# An antibody Fv against an Enterobacterales lysozyme

Target lysozyme: MQYEQGVNQLVKVKITQGQFDALVSFAYNLGLRSLSTSTLLQKLNDGNKQGAADQFGRWVNAGGKRLDGLVARRAAEREMFLS

Starting Fv: VH: EVQLQESGPSLVKPSQTLSLTCSVTGDSITSGWWSWIRKFPGNKLEYMGYINYRGLTFYHPSLKSRISITRDTSKNQHYLQLSSVTTEDTATYYCANTNMQYWGEGTLVTVSA VL: DIVLTQSPATLSVTPGDSVSLSCRASQSVSNQLHWYQQKSHESPRLLIKYATKLLSGIPSRFSGSGSGTDFTLSINSVETEDFGMYFCQQDLLLPYTFGGGTKLEIK

The predicted pose of the binder on its target:
């Protein structure tokens, strides 16, 4: 609910349900602040959906380390966004 | 290319409702979100609110009890209503697209008895 | 609300001068700071988005810099068509806000 409302207030272009769900998953995992300042969101709001999709893979670190679980989660979110 | 045009009365009496139309050509209003902005005498700009591609709205907190933004997708128009106006609502009103890159020409609305 | 403070309020210059206009935010807006020009009897015109990205069709004498809370719009060699109002605007947090503007006028 909170994350869905936040995504609705951040996304300025028409998106599919899959794109919406991917962004909600992103925001739930990383926070709405991370999404709000991200290059991902800026590209999306400029209408560049492929460029936005390419940004998911950059968000794979926790505590300064690349984590395989985050890599997998970002990849799944990217697939959902592109479907 | 997106074009926007505001229309409505240029003179409104205090306590009445200000009603404006934004007509959009070159894009569907269901593809992005659409904003209303006003410029007061003295060059102060105020973001009033938006209606987004899903029809969800945001209103500036100071206006929330008096403002309504609606749309008619079949006419590709969106509308501003501001109730209970006072002379402090005298301003030039603009509509603008998603990233506020394209603005209408603006319409001066004077609130005077 | 995020307050954007522009300075100076008025800048009087001769064509050919180079100028810088300041916008300071009351809290970080990351790079979500945009610059508009508004000439008399015209609608605002977007010049720069995301602090530094010049829009297509805007002369290269315009540039933007800064991030976080301190932002600058620079005009290299002002031309007579550049006189007018300049506003900064943030869209990181609702409600979106504009600065009070800088008037660029002929000396």
């Amino acid at each position: 609910m909170q994350y869905e409302q936040g995504v609705n207030q951040l996304v300025k272009v028409k998106i599919t349900q899959g794109q919406f769900d991917a962004l909600v998953s992103f925001a739930y995992n990383l926070g709405l602040r991370s999404l709000s300042t991200s290059t991902l969101l800026q590209k999306l709001n400029d209408g560049n959906k492929q460029g936005a999709a390419d940004q998911f893979g950059r968000w794979v670190n926790a505590g300064g380390k690349r984590l395989d679980g985050l890599v997998a989660r970002r990849a799944a979110e990217r697939e959902m966004f592109l479907s | 290319e997106v074009q926007l045009q505001e229309s409505g009365p240029s003179l409104v009496k205090p306590s009445q409702t200000l009603s404006l139309t934004c007509s959009v050509t070159g894009d569907s209003i269901t593809s992005g979100w659409w904003s209303w902005i006003r410029k007061f005498p003295g060059n102060k700009l105020e973001y009033m609110g938006y209606i987004n591609y899903r029809g969800l709205t945001f209103y500036h907190p100071s206006l929330k009890s008096r403002i309504s933004i609606t749309r008619d997708t079949s006419k590709n128009q969106h509308y501003l209503q501001l109730s209970s106006v006072t002379t402090e609502d005298t301003a030039t009103y603009y509509c603008a697209n998603t990233n506020m890159q394209y603005w209408g020409e603006g319409t001066l609305v004077t609130v005077s008895a | 609300d995020i307050v954007l403070t522009q300075s100076p309020a008025t800048l009087s210059v001769t064509p050919g001068d180079s100028v810088s206009l300041s916008c300071r935010a009351s809290q970080s807006v990351s790079n979500q700071l945009h610059w508009y020009q508004q000439k008399s009897h015209e609608s605002p015109r977007l010049l720069i988005k995301y602090a530094t990205k010049l829009l297509s069709g805007i002369p290269s004498r315009f540039s933007g810099s800064g991030s976080g809370t301190d932002f600058t719009l620079s005009i290299n060699s002002v031309e007579t068509e550049d006189f007018g109002m300049y506003f900064c605007q943030q869209d990181l947090l609702l409600p979106y806000t504009f600065g009070g503007g800088t008037k660029l006028e002929i000396k």

The site on the lysozyme combined helical residues, including Asn8, Gln9, Ser36, Thr37, Gln42, Asn45 and Asp46, with a loop from Val11 to Ile15. Below, antibody residues are marked heavy or light, and all others belong to the target. Numbering is sequential along each chain.

The effect of each edit was inferred from predicted structures, so structures and outcomes alike were computed, not measured. Each design was built on the best so far, called the parent.

## The Gln42 helix and the Lys12 loop

Light Asn31Gln + Gln32Tyr scored far below the starting parent. In CDR-L1, light Asn31 had hydrogen-bonded to Gln42, while light Gln32 only grazed Ser36, Thr37 and Gln42. The model could not place the variant reliably. A longer amide may have misaligned the bond, or the rigid ring may have fitted poorly.

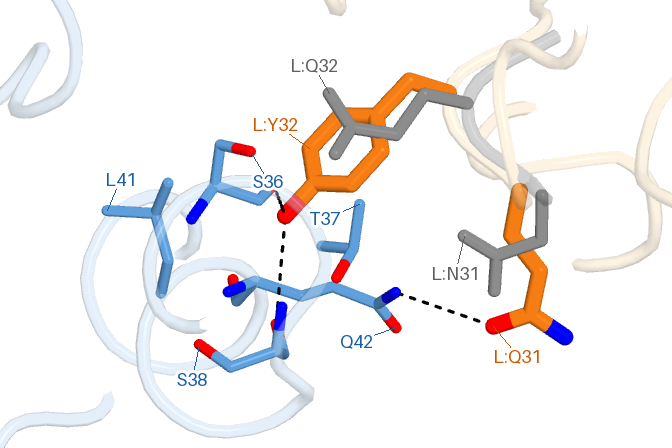
Light Asn31Gln + Gln32Tyr near target Ser36, Thr37 and Gln42, with old side chains gray, new ones orange and target residues blue. The close-ups each come from a single predicted structure, whose polar contacts are dashed; the text follows the consensus of the predictions, so the two can differ.

Heavy Ser31Gly + Thr98Asp, with light Leu94Tyr, was predicted to impair binding severely. Heavy Ser31 had made a backbone hydrogen bond with Lys14, heavy Thr98 had rested against Lys12, and light Leu94 against Gln9. No dependable pose emerged, so offering Lys12 another negative charge was not enough in this combination.

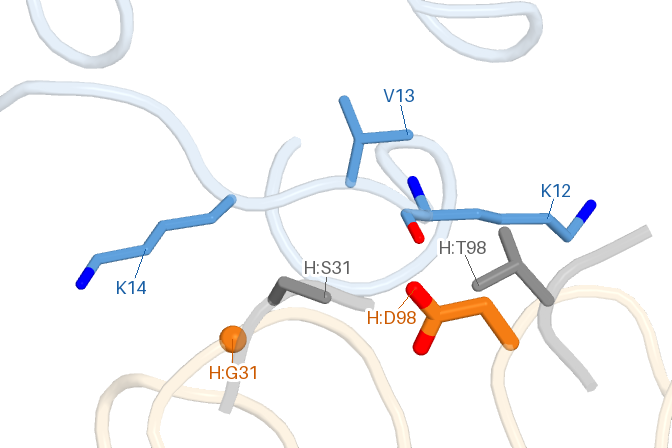
Heavy Thr98Asp + Ser31Gly beside target Lys12, Val13 and Lys14.

With heavy Trp33Leu + Leu56Ser, the modelled interface improved. Heavy Leu33 in CDR-H1 kept the tryptophan's backbone bond and packing with Lys12 but gave up Gln9, as did light Leu94. Heavy Ser56 lost the leucine's contact with Asn8. Meanwhile, Lys12 gained packing from heavy Tyr53 and a hydrogen bond from heavy Asn99. Less bulk perhaps let the target loop settle closer. This design became the parent.

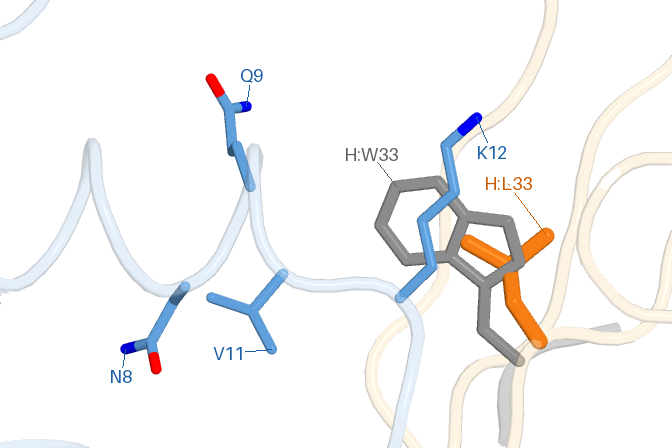
Heavy Trp33Leu beside target Asn8, Gln9, Val11 and Lys12.

Heavy Ser31Pro, with light Lys49Arg + Tyr96Leu, was computed to be highly unfavorable. The parent had a backbone bond from heavy Ser31 to Lys14 and a salt bridge from framework light Lys49 to Asp46; light Tyr96 only brushed Lys12. The new pose was uncertain. Proline restricts the backbone, and arginine keeps the charge but changes its geometry, so either could have interfered.

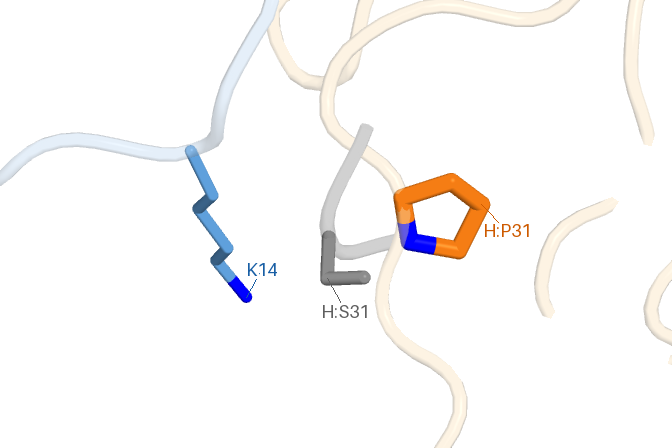
Heavy Ser31Pro beside target Lys14.

## CDR-H2 and the flanking light-chain contacts

Heavy Thr30Asn + Ser31Thr + Tyr53Asn was predicted to weaken binding greatly. Heavy Tyr53 had lain along the target loop from Val11 to Lys14, with heavy Ser31 bonded to Lys14 and heavy Thr30 at its fringe. The complex could not be modelled with confidence. A small amide probably could not replace the ring's broad surface, though the edits were not separated.

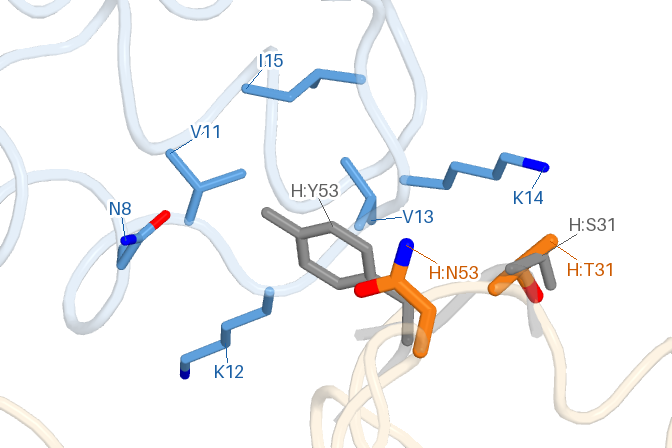
Heavy Tyr53Asn + Ser31Thr, overlaid on the parent's pose, near target Val11 to Ile15.

The modelled interface also deteriorated sharply with heavy Asn52Leu + Tyr53Trp, which gave no reliable pose. Heavy Asn52 had made only glancing contact with Asn8. Tryptophan kept an aromatic surface for the target loop, but its shape, or the loss of polarity next door, may have been unsuitable.

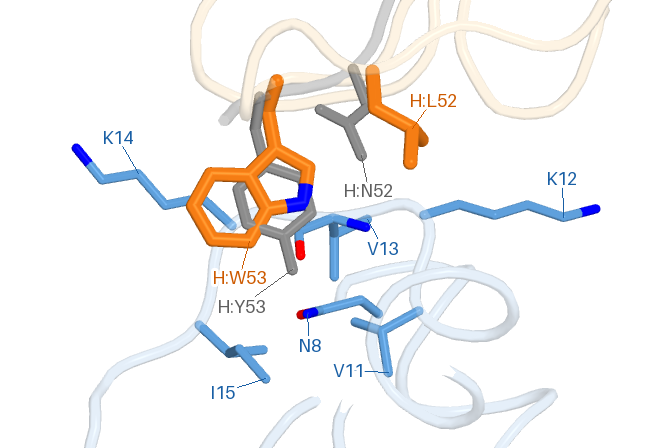
Heavy Tyr53Trp + Asn52Leu near target Asn8 and Val11 to Ile15.

Light Tyr50Gln + Asp91Trp scored far below the parent. Light Tyr50 in CDR-L2 had packed against Gln42 and hydrogen-bonded to Asp46, while light Asp91 in CDR-L3 had formed a salt bridge with Lys12. The variant's placement was unresolved. Replacing the lysine's charge partner with a bulky neutral ring was a plausible cost, as was losing the tyrosine.

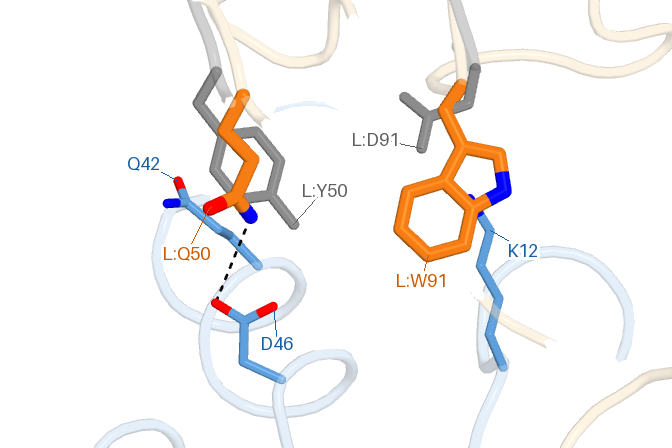
Light Tyr50Gln + Asp91Trp with target Lys12, Gln42 and Asp46.

Heavy Thr30Glu + Tyr53Phe, with light Ser30Ala, was computed to be strongly unfavorable. Heavy Glu30, like the threonine, merely skimmed Lys14. Heavy Phe53 retained Val13 and Lys14 but lost Val11 and Lys12, and light Ala30 lost the serine's contact with Thr37. Two hydroxyl groups had gone from these packing positions, suggesting that one or both helped seat the antibody.

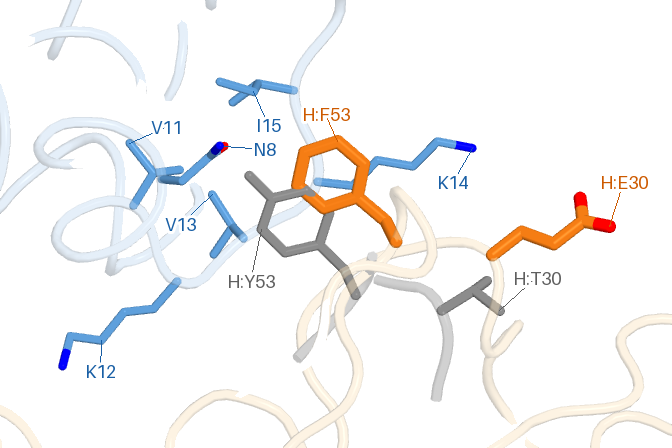
Heavy Tyr53Phe + Thr30Glu along target Val11 to Ile15.

## CDR-H1 and the Ser36–Thr37 patch

Heavy Leu33Asp + light Leu92Ser was predicted to impair binding markedly. Heavy Leu33 had packed against Lys12 and bonded to its backbone, and light Leu92 had covered Ser36. Both nonpolar side chains became small polar ones, and the model found no convincing arrangement.

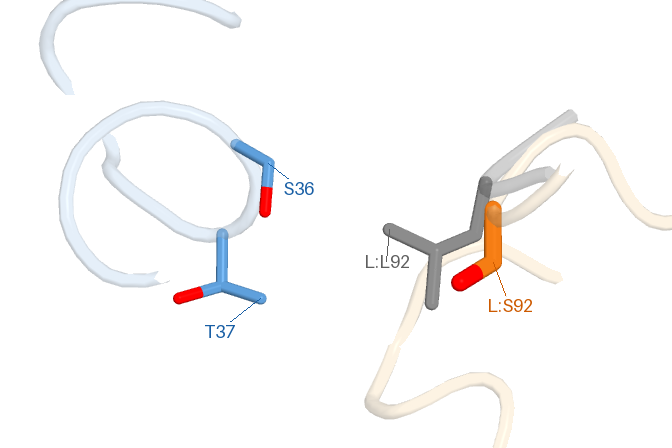
Light Leu92Ser, overlaid on the parent's pose, beside target Ser36 and Thr37.

Heavy Leu33Asp + light Ser30Asn likewise scored far below the parent, without a trustworthy pose. Light Ser30 had sat against Thr37. The shared aspartate drew suspicion: heavy position 33 met the backbone of Lys12, where a carboxylate could be repelled by carbonyl oxygen despite the lysine's positive charge.

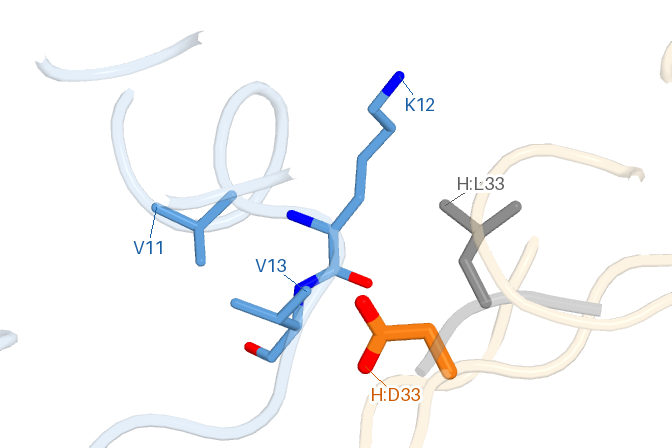
Heavy Leu33Asp beside target Val11, Lys12 and Val13.

With heavy Gly32Asp + Tyr53Gly and light Ser30Gln, the modelled interface deteriorated severely. Heavy Gly32 had lain just within reach of Lys12 and Val13. The edits added charge there, removed the ring covering the target loop, and lengthened the residue facing Thr37. With the pose undetermined, their effects could not be distinguished.

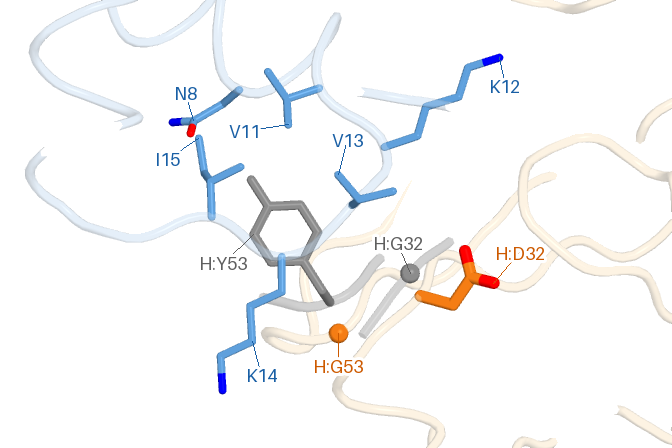
Heavy Tyr53Gly + Gly32Asp, overlaid on the parent's pose, near target Val11 to Ile15.

Light Ser30Asp + Leu92Asp + Tyr96Asn was predicted to weaken binding greatly, and no clear pose formed. The old side chains had met Thr37, Ser36 and, marginally, Lys12, respectively. Two carboxylates facing an uncharged patch may have been costly to strip of water.

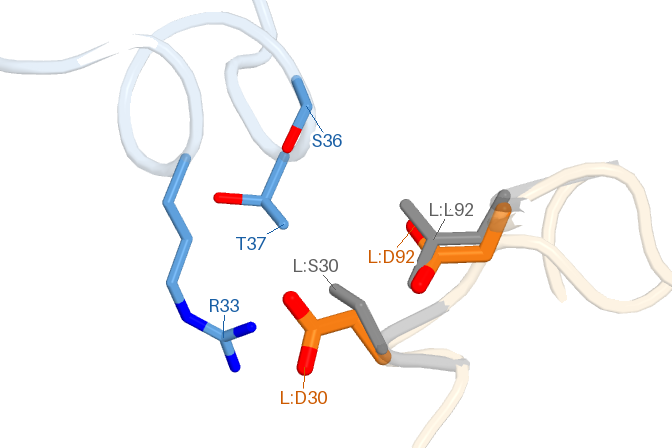
Light Leu92Asp + Ser30Asp, overlaid on the parent's pose, near target Arg33, Ser36 and Thr37.

## The target backbone and its neighboring side chains

Heavy Leu33Thr, with light Gln32Met + Leu93Gln, was predicted to strengthen binding. Heavy Thr33 preserved the packing and backbone bond with Lys12 and added a hydrogen bond from its side chain to that backbone. A neutral hydroxyl can donate to a carbonyl, which an ionized aspartate cannot. Light Met32 packed against Gln42, which the glutamine had only grazed, while light position 93 had no lasting contact before or after. Either new interaction could have helped, and all three edits passed into the next parent.

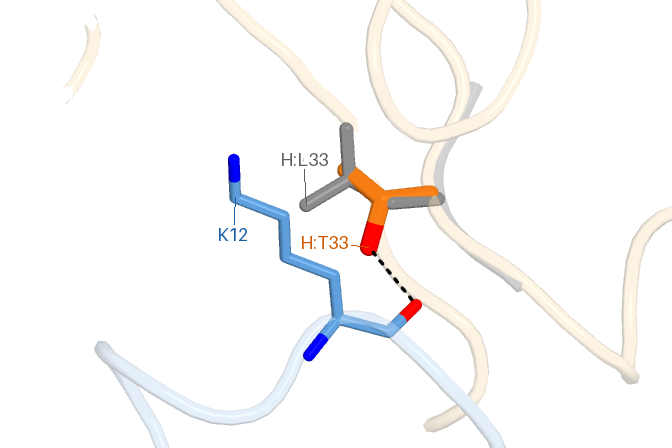
Heavy Leu33Thr beside target Lys12.

Heavy Thr30Tyr + Thr33Asp scored far below this parent and could not be positioned reliably. A large ring replaced heavy Thr30 at the edge of Lys14, and heavy position 33 lost the hydroxyl that had bonded to Lys12. The result again fitted a poor tolerance for aspartate there, without isolating it.

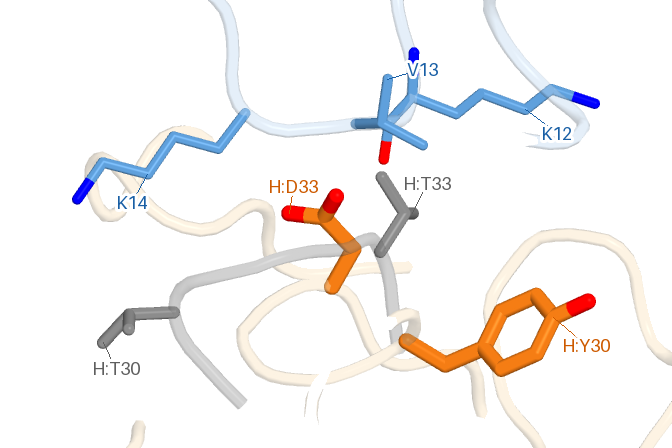
Heavy Thr33Asp + Thr30Tyr, overlaid on the parent's pose, near target Lys12, Val13 and Lys14.

Heavy Thr33Arg + Asn99Gly, with light Asp91Asn, was computed to be very unfavorable. Heavy Asn99 in CDR-H3 had hydrogen-bonded to Asp46 and the backbone of Asn45. No credible pose remained. Besides deleting that amide, the edits put a positive charge beside Lys12 and neutralized its salt-bridge partner, which may have made the lysine harder to accommodate.

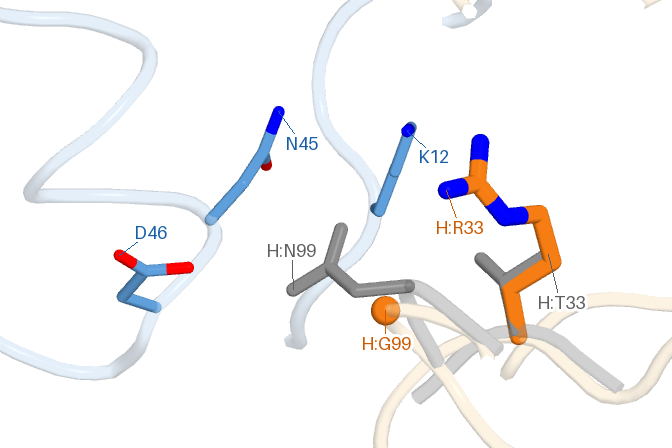
Heavy Thr33Arg + Asn99Gly, overlaid on the parent's pose, with target Lys12, Asn45 and Asp46.

Heavy Trp34Gln + light Met32Arg was predicted to improve binding and was kept. Light Arg32 traded the methionine's Gln42 contact for packing against Thr37 and hydrogen bonds to the backbone of Ser36 and Ser38. Arginine's long, flexible side chain carries several donors suited to exposed carbonyls. Heavy Asn52 and Ser56 took over hydrogen bonding to Asn8 from heavy Arg54, and heavy Tyr53 reached Ile15. Neither residue at heavy position 34 made steady target contact, leaving that edit's role unexplained.

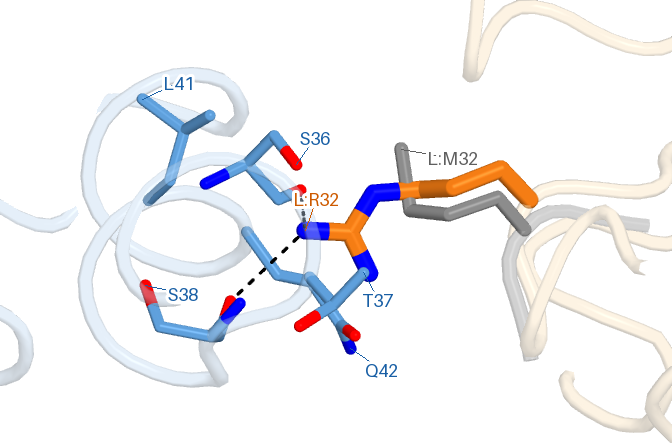
Light Met32Arg near target Ser36, Thr37, Ser38 and Gln42.

## The whole interface

That design was the best overall and scored far above the start, with a confidently predicted interface. It carried heavy Trp33Thr + Trp34Gln + Leu56Ser and light Gln32Arg + Leu93Gln.

Final Fv: VH: EVQLQESGPSLVKPSQTLSLTCSVTGDSITSGTQSWIRKFPGNKLEYMGYINYRGSTFYHPSLKSRISITRDTSKNQHYLQLSSVTTEDTATYYCANTNMQYWGEGTLVTVSA VL: DIVLTQSPATLSVTPGDSVSLSCRASQSVSNRLHWYQQKSHESPRLLIKYATKLLSGIPSRFSGSGSGTDFTLSINSVETEDFGMYFCQQDLQLPYTFGGGTKLEIK

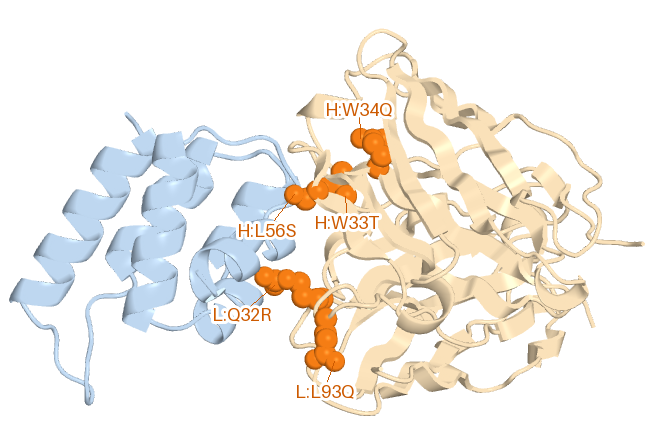
The final complex, with the target pale blue, the antibody pale orange and side chains that differ from the start as orange spheres.

Because edits always came in groups, preferences at single positions remained inferences. Around Lys12, the predictions favored a compact neutral hydrogen-bond donor at heavy 33, packing from heavy Thr98, and a negative charge at light 91. They favored keeping heavy Ser31 for the Lys14 backbone and heavy Tyr53 across the loop, with small polar residues at heavy 52 and 56 for Asn8.

On the other side, they favored a long donor such as arginine at light 32 for the Ser36 and Ser38 backbone, flanked by light Ser30 and Leu92. Light Asn31, Lys49 and Tyr50, with heavy Asn99, supplied polar partners for Gln42, Asn45 and Asp46.

The predictions disfavored designs that put either charge at heavy 33, replaced heavy Ser31 or Tyr53, removed the charge at light 91, or placed acids against Ser36 and Thr37.